Nanobody design against a DUF1830 domain-containing protein from Pleurocapsales

Target sequence: MPLNEQVVIDQTVNNMLCYYVNSTSKTQLIQVTDDLKVYWKKIVFPQQRILFEAVPEFKLEIQNNQPENIRVTKTILCQKLKVN

Starting nanobody, numbered sequentially like the target: QVQLVESGGGSVQAGGSLRLSCAASGNISSLFAMGWFRQGPGKEREGVASINLDLGTPYYTDSVKGRFTISQDNAKNTIYLQMNSLKPEDTAMYFCAGRTIIGPIRLRPSRYDYWGRGTQVTVSS

Folding the sequences together gives this model.
């Protein structure tokens, strides 16, 4: 496959670099999703900072830490987490 | 640093099976995902399968879906690739890879930071 197709594919995925910190004292389970599917999940400990790639329209969702009764407690548009 | 060591490669007739293993050591808590890539003669390295280490969610390239299974040990430092119904076109050097970069792109080599030396898989017709 030509290198130019791989570069075009990378450019059509409108990725941006995002930053998130769990500034609470509680362990969080976060996920990044669009309205259709979950792209990934991550456990984030208190004061842990993560860098991640996302599309601006993706949402970072914070779930409660109770696997028997999982609920999204907060949602942040990934565009708001973009590293400037 | 992270070190990755593959094992389990070999020669097999078409229709046969092999199981690859990749043990990770070093600063493994930094890894978001691990995966398997392959490079056949005269071809570019391509993604085969990857797995999110926190959740165990697997992803596959289309040509191996239904035939290959990626999995991880409950201890989390070893991944496997079970390869069933092998075809001659599966012949390649297979590489274990690990990544620290979190993101939605799953099977691109450019997203992987750590690489093993590779293990040869040869499928004869």
């Amino acid at each position: 496959m030509p290198l130019n197709e791989q570069v075009v594919i990378d450019q059509t995925v409108n990725n941006m670099l995002c930053y998130y910190v769990n500034s609470t004292s509680k362990t969080q389970l976060i996920q990044v999703t669009d309205d259709l599917k979950v792209y990934w999940k991550k456990i984030v400990f208190p004061q842990q900072r993560i860098l991640f790639e996302a599309v601006p329209e993706f949402k970072l969702e914070i779930q409660n830490n109770q696997p028997e009764n999982i609920r999204v407690t907060k949602t942040i548009l990934c565009q708001k987490l973009k590293v400037n | 640093q992270v070190q990755l060591v593959e094992s389990g490669g070999g020669s097999v007739q078409a229709g046969g099976s092999l199981r690859l293993s990749c043990a990770a050591s070093g600063n493994i808590s930094s890894l978001f995902a691990m995966g398997w890539f392959r490079q056949g003669p005269g071809k570019e390295r391509e993604g085969v399968a990857s797995i999110n280490l926190d959740l165990g969610t697997p992803y596959y390239t289309d040509s191996v879906k239904g035939r290959f299974t990626i999995s991880q040990d409950n201890a989390k430092n070893t991944i496997y690739l079970q390869m069933n119904s092998l075809k001659p076109e599966d012949t390649a050097m297979y590489f274990c890879a690990g990544r620290t970069i979190i993101g939605p792109i799953r099977l691109r080599p450019s997203r992987y930071d750590y690489w093993g030396r590779g293990t040869q898989v040869t499928v004869s017709s």

All structures and effects described here come from computation, not from experiment.

1. What happens when the nanobody has phenylalanine in place of Asp54 and asparagine in place of Arg108? Result: Predicted binding is greatly reduced, and the variant cannot be placed reliably. Asp54, in CDR2, forms a salt bridge with target Lys42 and a hydrogen bond to the backbone of target Ile43. A phenyl ring can do neither, which probably matters more than altering Arg108, a CDR3 residue that only grazes target Asp10.

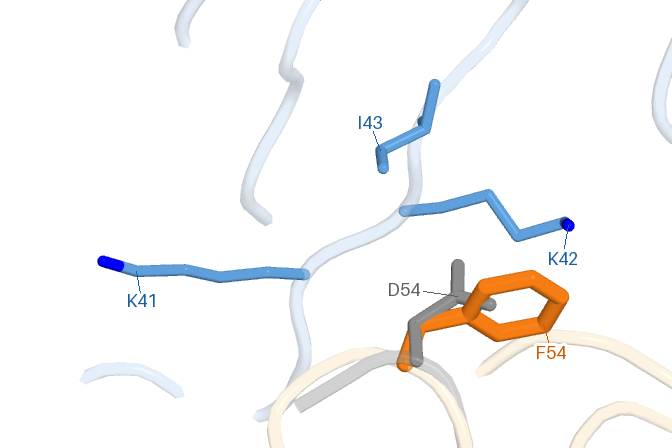
Phenylalanine in place of Asp54, overlaid on the earlier pose near target Lys41, Lys42 and Ile43, with the old side chain gray, the new one orange and target residues blue. Only one of the repeated predictions is pictured each time, with dashes for its possible hydrogen bonds; the description keeps to bonds found in a majority of the models.

2. How does the nanobody fare with serine in place of Asp54 and leucine in place of Ile102? Result: Again predicted binding is sharply reduced, with no dependable pose. Serine lacks the charge to pair with target Lys42. Ile102, in CDR3, nestles against target Trp40, Lys42, Ile50 and Phe52 while hydrogen bonding, backbone to backbone, with target Glu53. Leucine branches differently and may fit less well, but either mutation could be responsible.

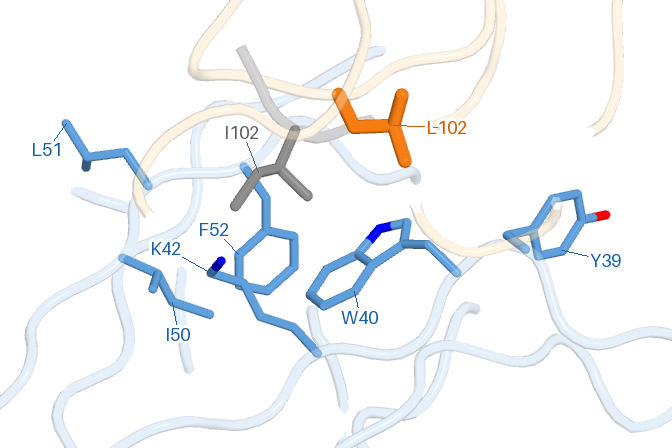
Leucine in place of Ile102, near target Trp40, Lys42, Ile50 and Phe52.

3. What about leucine in place of Phe32 and proline in place of Arg106? Result: The pair leaves predicted binding much reduced and the pose uncertain. Phe32, in CDR1, rests against target Trp40, and leucine offers less flat surface. Proline removes the unfavorable closeness of Arg106 to the likewise positive target Lys37, but may also constrain the CDR3 backbone.

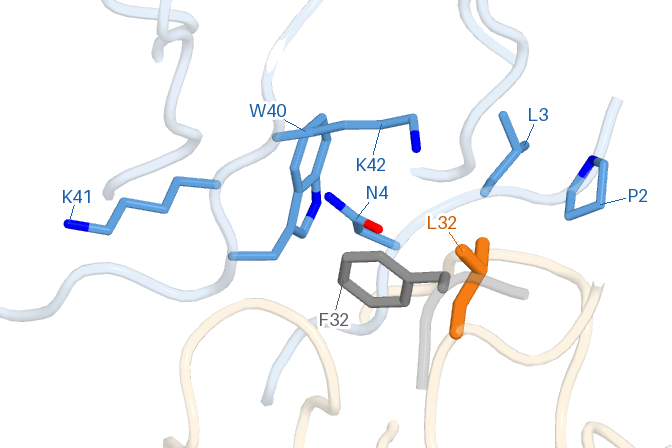
Leucine in place of Phe32, near target Trp40, Lys41 and Lys42.

4. What follows from alanine in place of Pro104 and glycine in place of Arg106? Result: Predicted binding is essentially unchanged, and the baseline stays. Pro104 touches target Tyr39, Glu53 and Phe58, whereas alanine keeps only Tyr39, and Gly106 has no lasting contact. The pose shifts, and nanobody Arg111 stops packing against target Glu53. Relief from the repulsion with target Lys37 may offset these losses.

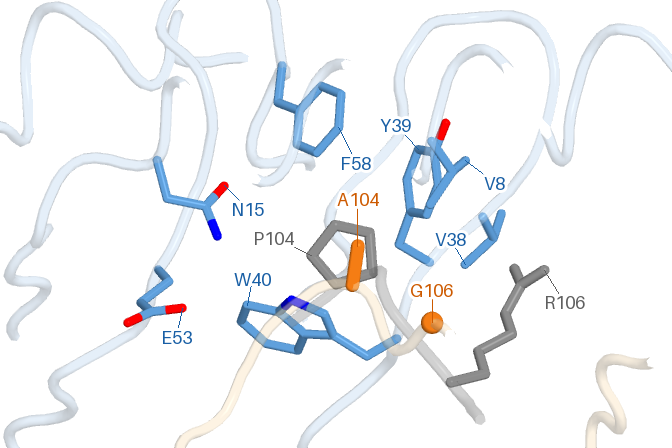
Alanine in place of Pro104 and glycine in place of Arg106, near target Tyr39, Trp40, Glu53 and Phe58.

5. What does CDR2 do with glutamate in place of Asp54 and tyrosine in place of Leu55? Result: Predicted binding is reduced, and no trustworthy pose emerges. Glutamate preserves the negative charge facing target Lys42, on a longer arm. Tyrosine puts a ring and a hydroxyl where Leu55 leans on target Lys41. This variant cannot separate their effects.

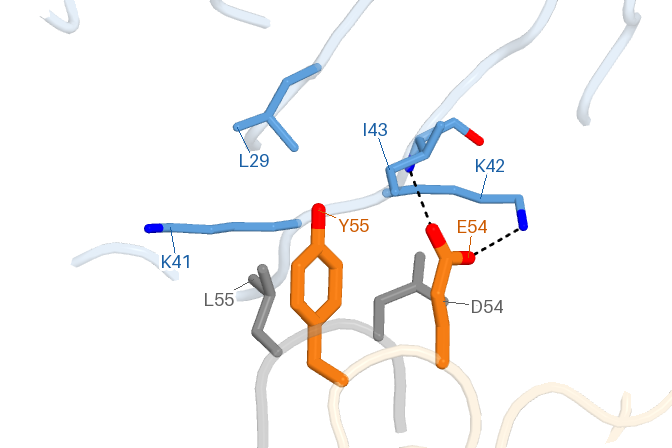
Glutamate in place of Asp54 and tyrosine in place of Leu55, near target Leu29, Lys41, Lys42 and Ile43.

6. Suppose tyrosine in place of Leu55 comes with methionine in place of Ile102? Result: This too gives reduced predicted binding and an unsettled pose. Flexible, unbranched methionine may fill the site by target Trp40 and Phe52 less snugly than isoleucine. Tyr55 is common to this variant and the last, making it a suspect as well.

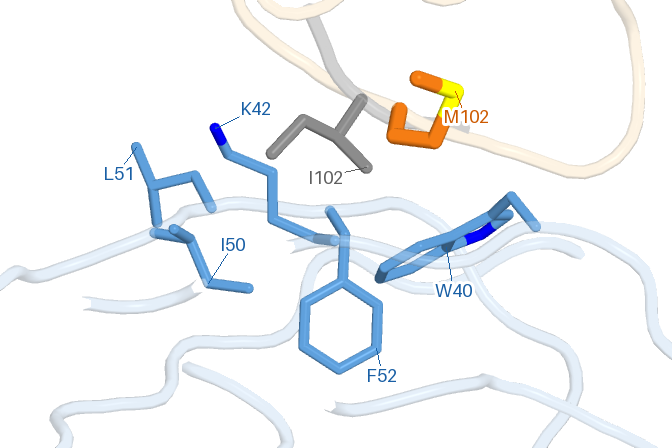
Methionine in place of Ile102, near target Trp40, Lys42, Ile50 and Phe52.

7. What comes of phenylalanine in place of both Leu55 and Ile105? Result: Predicted binding is improved, and both mutations enter the baseline. Where Leu55 meets only target Lys41, Phe55 spreads across Leu29, Lys41, Lys42 and Ile43. Lysine's hydrocarbon stem can support a ring, so this patch is more hydrophobic than its charges suggest. In CDR3, Ile105 merely brushes target Asn15, while Phe105 lies against target Ile9. Nanobody Phe32 and Asp54 also gain packing with target Lys42 and Ile43, respectively, and Arg106 hydrogen bonds to the backbone of target Val38.

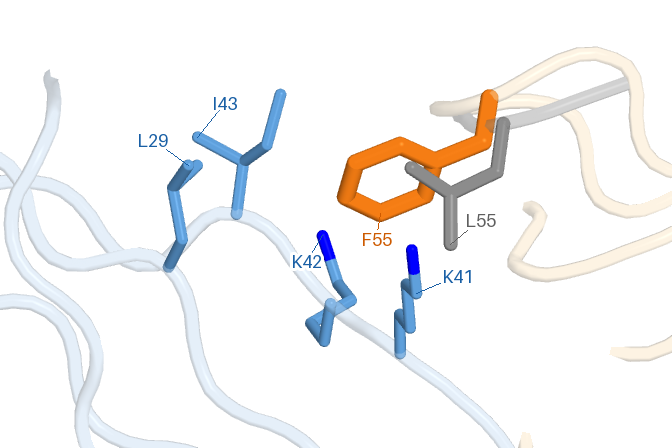
Phenylalanine in place of Leu55, near target Leu29, Lys41, Lys42 and Ile43.

8. How does the baseline respond to tyrosine in place of both Ile102 and Phe105? Result: Predicted binding is strongly reduced, without a reliable pose. Tyrosine may be too bulky for the spot Ile102 fills among target Trp40, Lys42, Ile50 and Phe52. At 105 it adds a polar hydroxyl to a ring lying against nonpolar target Ile9.

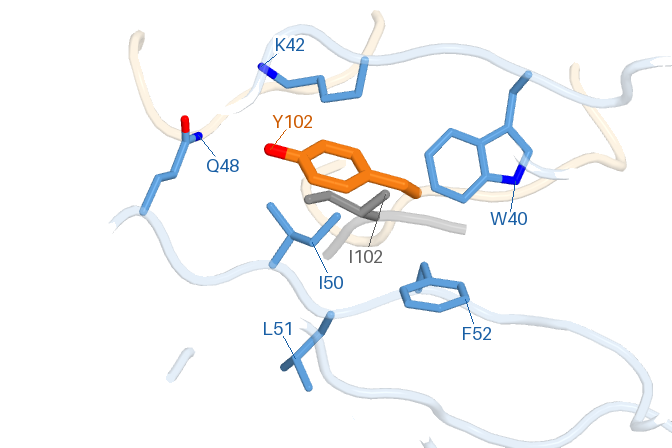
Tyrosine in place of Ile102, near target Trp40, Lys42, Ile50 and Phe52.

9. What is the effect of glutamate in place of Phe55 and alanine in place of Phe105? Result: The variant's predicted binding is greatly reduced, and its placement is uncertain. Although glutamate complements target Lys41 and Lys42 in charge, it cannot cover Leu29 and Ile43 as a ring does. Alanine is probably too short to reach target Ile9.

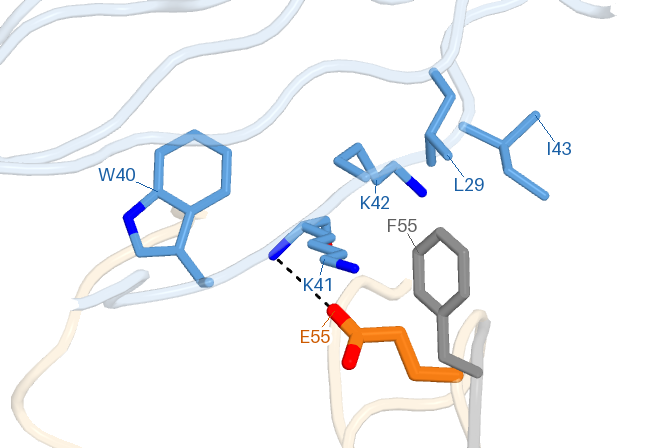
Glutamate in place of Phe55, near target Leu29, Lys41, Lys42 and Ile43.

10. And isoleucine in place of Phe55, with lysine in place of Phe105? Result: Here also predicted binding is heavily reduced, with no convincing pose. Isoleucine is hydrophobic but may not span the patch from target Leu29 to Ile43, and lysine brings a charge to the contact with target Ile9. Both rings go together, so their separate worth is unknown.

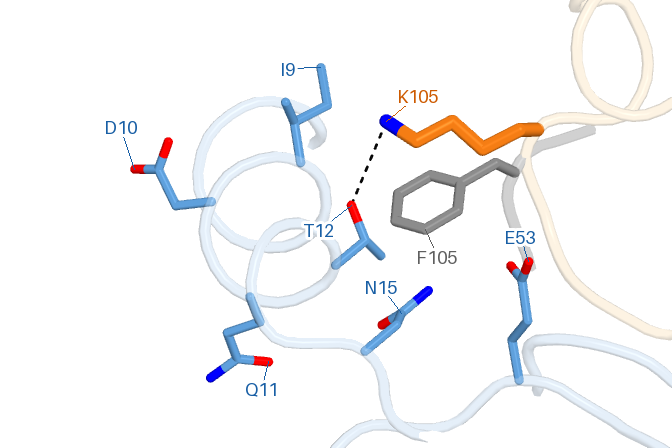
Lysine in place of Phe105, near target Ile9, Asp10, Asn15 and Glu53.

11. What happens with glutamate in place of Asp54 and leucine in place of Ile101? Result: The pair brings improved predicted binding and is carried forward. Glu54 keeps the salt bridge to target Lys42, along with the hydrogen bond and packing at Ile43. Leu101, in CDR3, reaches target Phe52 as well as Glu53, which Ile101 already touches. Nanobody Arg106 gains contact with target Tyr39, while Phe32 loses target Lys42 and Asn52 loses a hydrogen bond to the backbone of target Lys41. Glutamate's acceptance here casts more suspicion on Tyr55 in variant 5, though the surroundings differ.

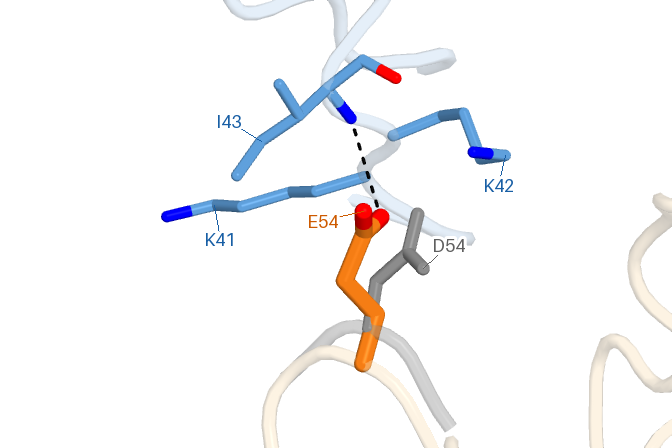
Glutamate in place of Asp54, near target Lys41, Lys42 and Ile43.

12. What does CDR3 make of arginine in place of Pro104 and phenylalanine in place of Arg106? Result: Predicted binding is improved, giving a new baseline. Arg104 retains proline's contacts with target Tyr39 and Phe58, though not Glu53. Phe106 gives up arginine's hydrogen bonds to the backbone of target Val38 and Tyr39, but settles against Trp40 and ends the repulsion with Lys37, plausibly a favorable trade. Nanobody Arg99 gains a salt bridge to target Glu53, and Phe32 and Glu54 pack against target Lys42. Phe105 loses contacts it had acquired with target Asn15 and Glu53.

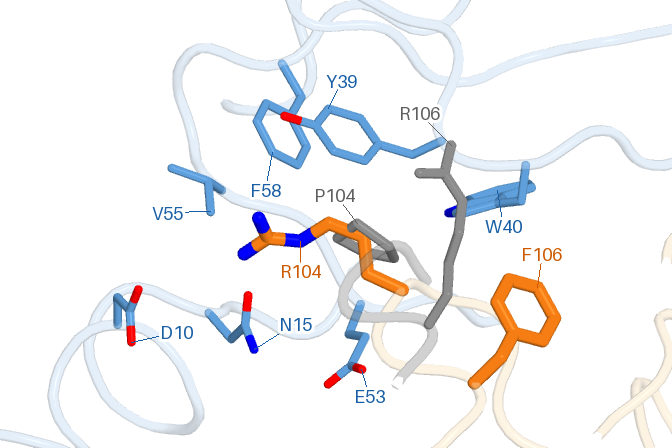
Arginine in place of Pro104 and phenylalanine in place of Arg106, near target Asp10, Tyr39, Trp40 and Phe58.

13. What if glutamate stands in place of Arg104 and tyrosine in place of Phe106? Result: Predicted binding is reduced by a wide margin. Glu104 keeps target Tyr39 but loses Phe58, and nanobody Phe32 and Glu54 no longer pack against target Lys42. Tyr106 still meets target Trp40, so the likelier cause is a negative charge near the acidic target Asp10 and Glu53, although the hydroxyl may contribute.

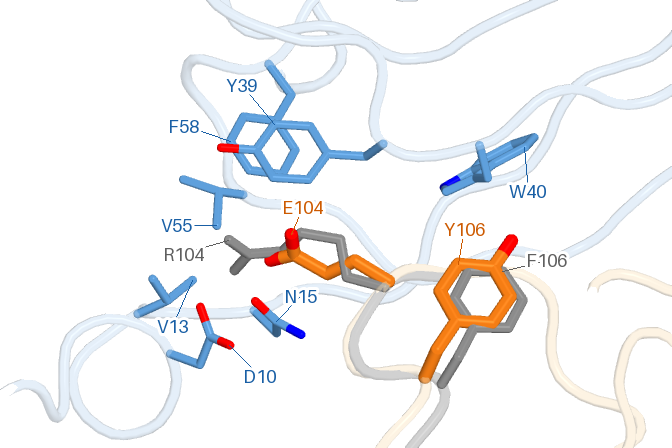
Glutamate in place of Arg104 and tyrosine in place of Phe106, near target Asp10, Tyr39, Trp40 and Phe58.

14. How about proline in place of Arg104 and serine in place of Arg111? Result: This combination has reduced predicted binding. The pose shifts, and Pro104 touches target Tyr39, Trp40, Glu53 and Phe58. Serine, however, scarcely reaches target Glu53, with which Arg111 forms a salt bridge, and packing against target Lys42 diminishes. Nanobody Arg108 now pairs with that glutamate and Tyr59 hydrogen bonds to the backbone of target Tyr39, but these gains apparently do not compensate.

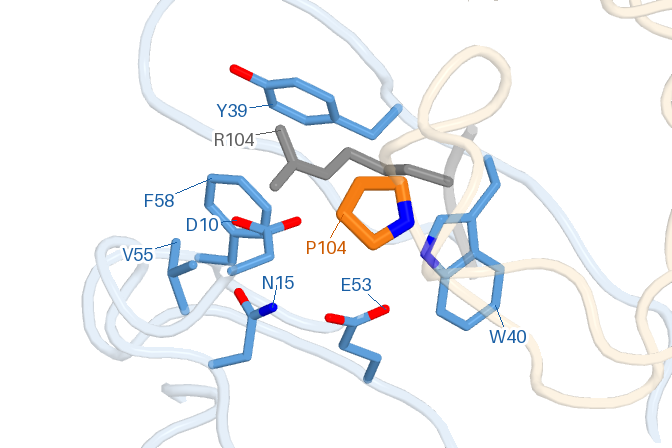
Proline in place of Arg104, near target Tyr39, Trp40, Glu53 and Phe58.

15. What follows from aspartate in place of Asn52 and leucine in place of Arg99? Result: Predicted binding is improved, and the baseline takes both mutations. The contacts do not readily explain why. Asp52, in CDR2, only skims target Lys41, as asparagine does, and Leu99, in CDR3, forfeits the salt bridge to target Glu53 without finding a stable partner. Nanobody Phe105 regains that glutamate, while Phe32 and Glu54 lose packing with target Lys42. Longer-range attraction between Asp52 and the target's lysines is one possibility.

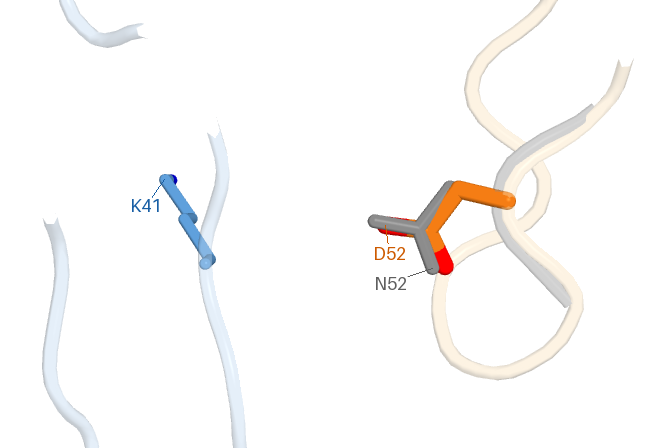
Aspartate in place of Asn52, near target Lys41.

16. What is the outcome with asparagine in place of Tyr59 and arginine in place of Ile102? Result: Predicted binding is greatly reduced, and the pose is indeterminate. Tyr59, in CDR2, has only a glancing contact with target Tyr39. Arg102 is the stronger suspect, bringing a long, positive side chain into a largely hydrophobic site beside target Lys42.

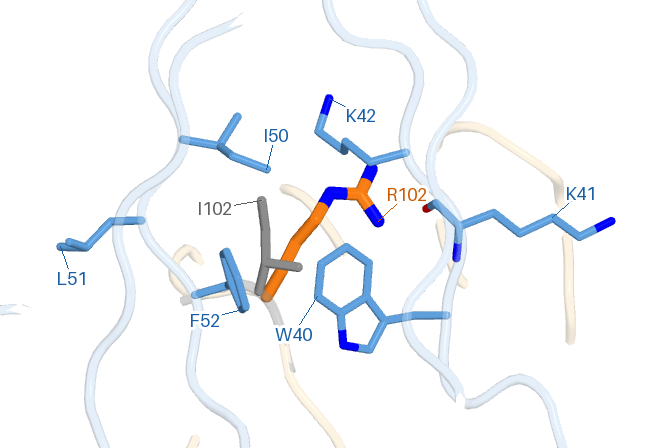
Arginine in place of Ile102, overlaid on the earlier pose near target Trp40, Lys42, Ile50 and Phe52.

17. What does lysine do in place of both Phe105 and Arg111? Result: It leaves predicted binding far reduced. In the baseline, Phe105 lies against target Asp10, Asn15 and Glu53, and Arg111 pairs with Glu53. Neither lysine holds a persistent contact, though nanobody Leu101 gains target Leu17. Positive charge alone seems a poor substitute for the flat surfaces of a phenyl ring and arginine's guanidinium group.

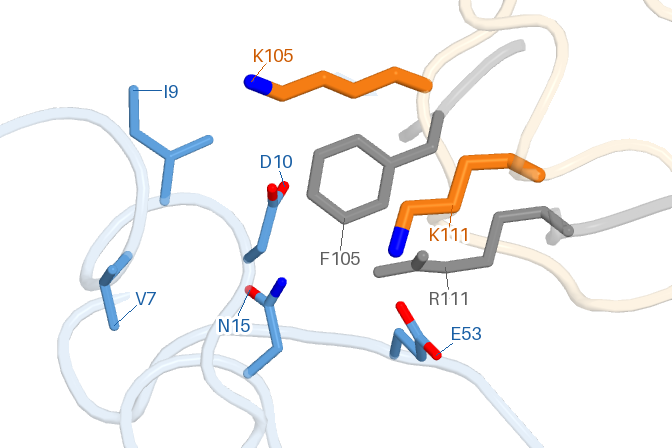
Lysine in place of Phe105 and Arg111, near target Asp10, Asn15 and Glu53.

18. What about tyrosine in place of Leu101 and arginine in place of Phe105? Result: Predicted binding is sharply reduced, and no pose can be trusted. Tyrosine may crowd target Phe52 and Glu53, where leucine fits. Arginine could in principle pair with target Asp10 or Glu53, but may not reproduce the ring's packing.

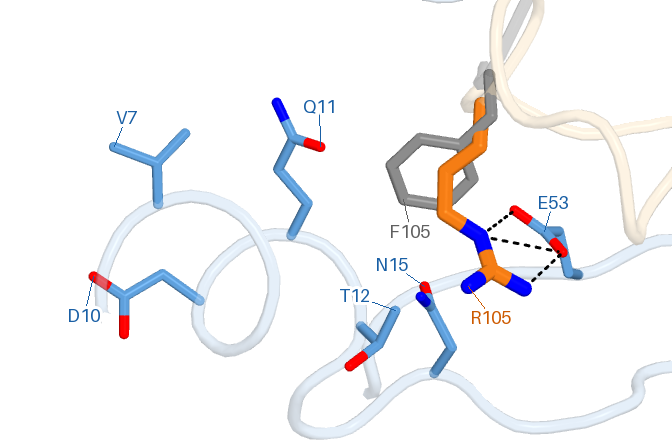
Arginine in place of Phe105, near target Asp10, Asn15 and Glu53.

The best design is variant 15, which also carries the mutations of variants 7, 11 and 12. Its predicted binding is greatly improved over the start, and its interface is modelled with confidence.

Final nanobody: QVQLVESGGGSVQAGGSLRLSCAASGNISSLFAMGWFRQGPGKEREGVASIDLEFGTPYYTDSVKGRFTISQDNAKNTIYLQMNSLKPEDTAMYFCAGLTLIGRFFLRPSRYDYWGRGTQVTVSS

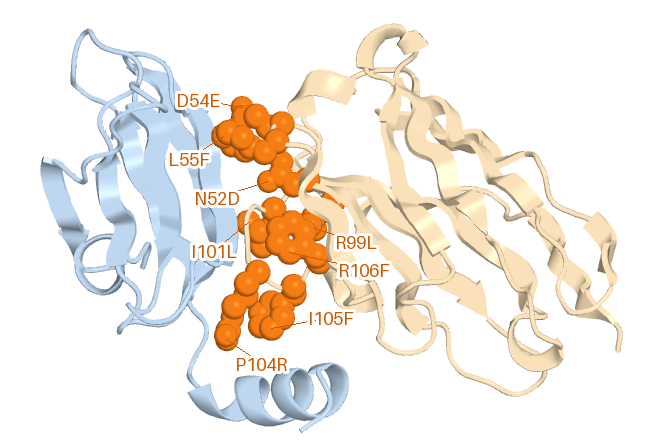
The whole final complex, with the target pale blue, the nanobody pale orange and side chains that differ from the start as orange spheres.

What does this target want from a binder? The predictions favor hydrophobic packing across its strands, supported by a few well-placed charges. Nanobody Ile102 sits among target Trp40, Lys42, Ile50 and Phe52 and hydrogen bonds to the backbone of Glu53, with Leu101 alongside. Phenylalanines suit nanobody positions 32 and 106, against target Trp40; position 55, over target Leu29 and Lys41 to Ile43; and position 105, against target Asp10, Asn15 and Glu53. Nanobody position 54 favors an acid that engages target Lys42 and the Ile43 backbone. Arginine suits nanobody position 111, paired with target Glu53, and position 104, which in the final model lies against target Tyr39 and Phe58 and forms a salt bridge with Asp10.

The predictions discourage replacing nanobody Ile102, removing the acid at 54 or the arginine at 111, putting an acid at 104, or exchanging the phenylalanines at 55 and 105 for smaller, hydroxyl-bearing or charged side chains. Because every variant changes two positions, these preferences for individual residues remain inferences.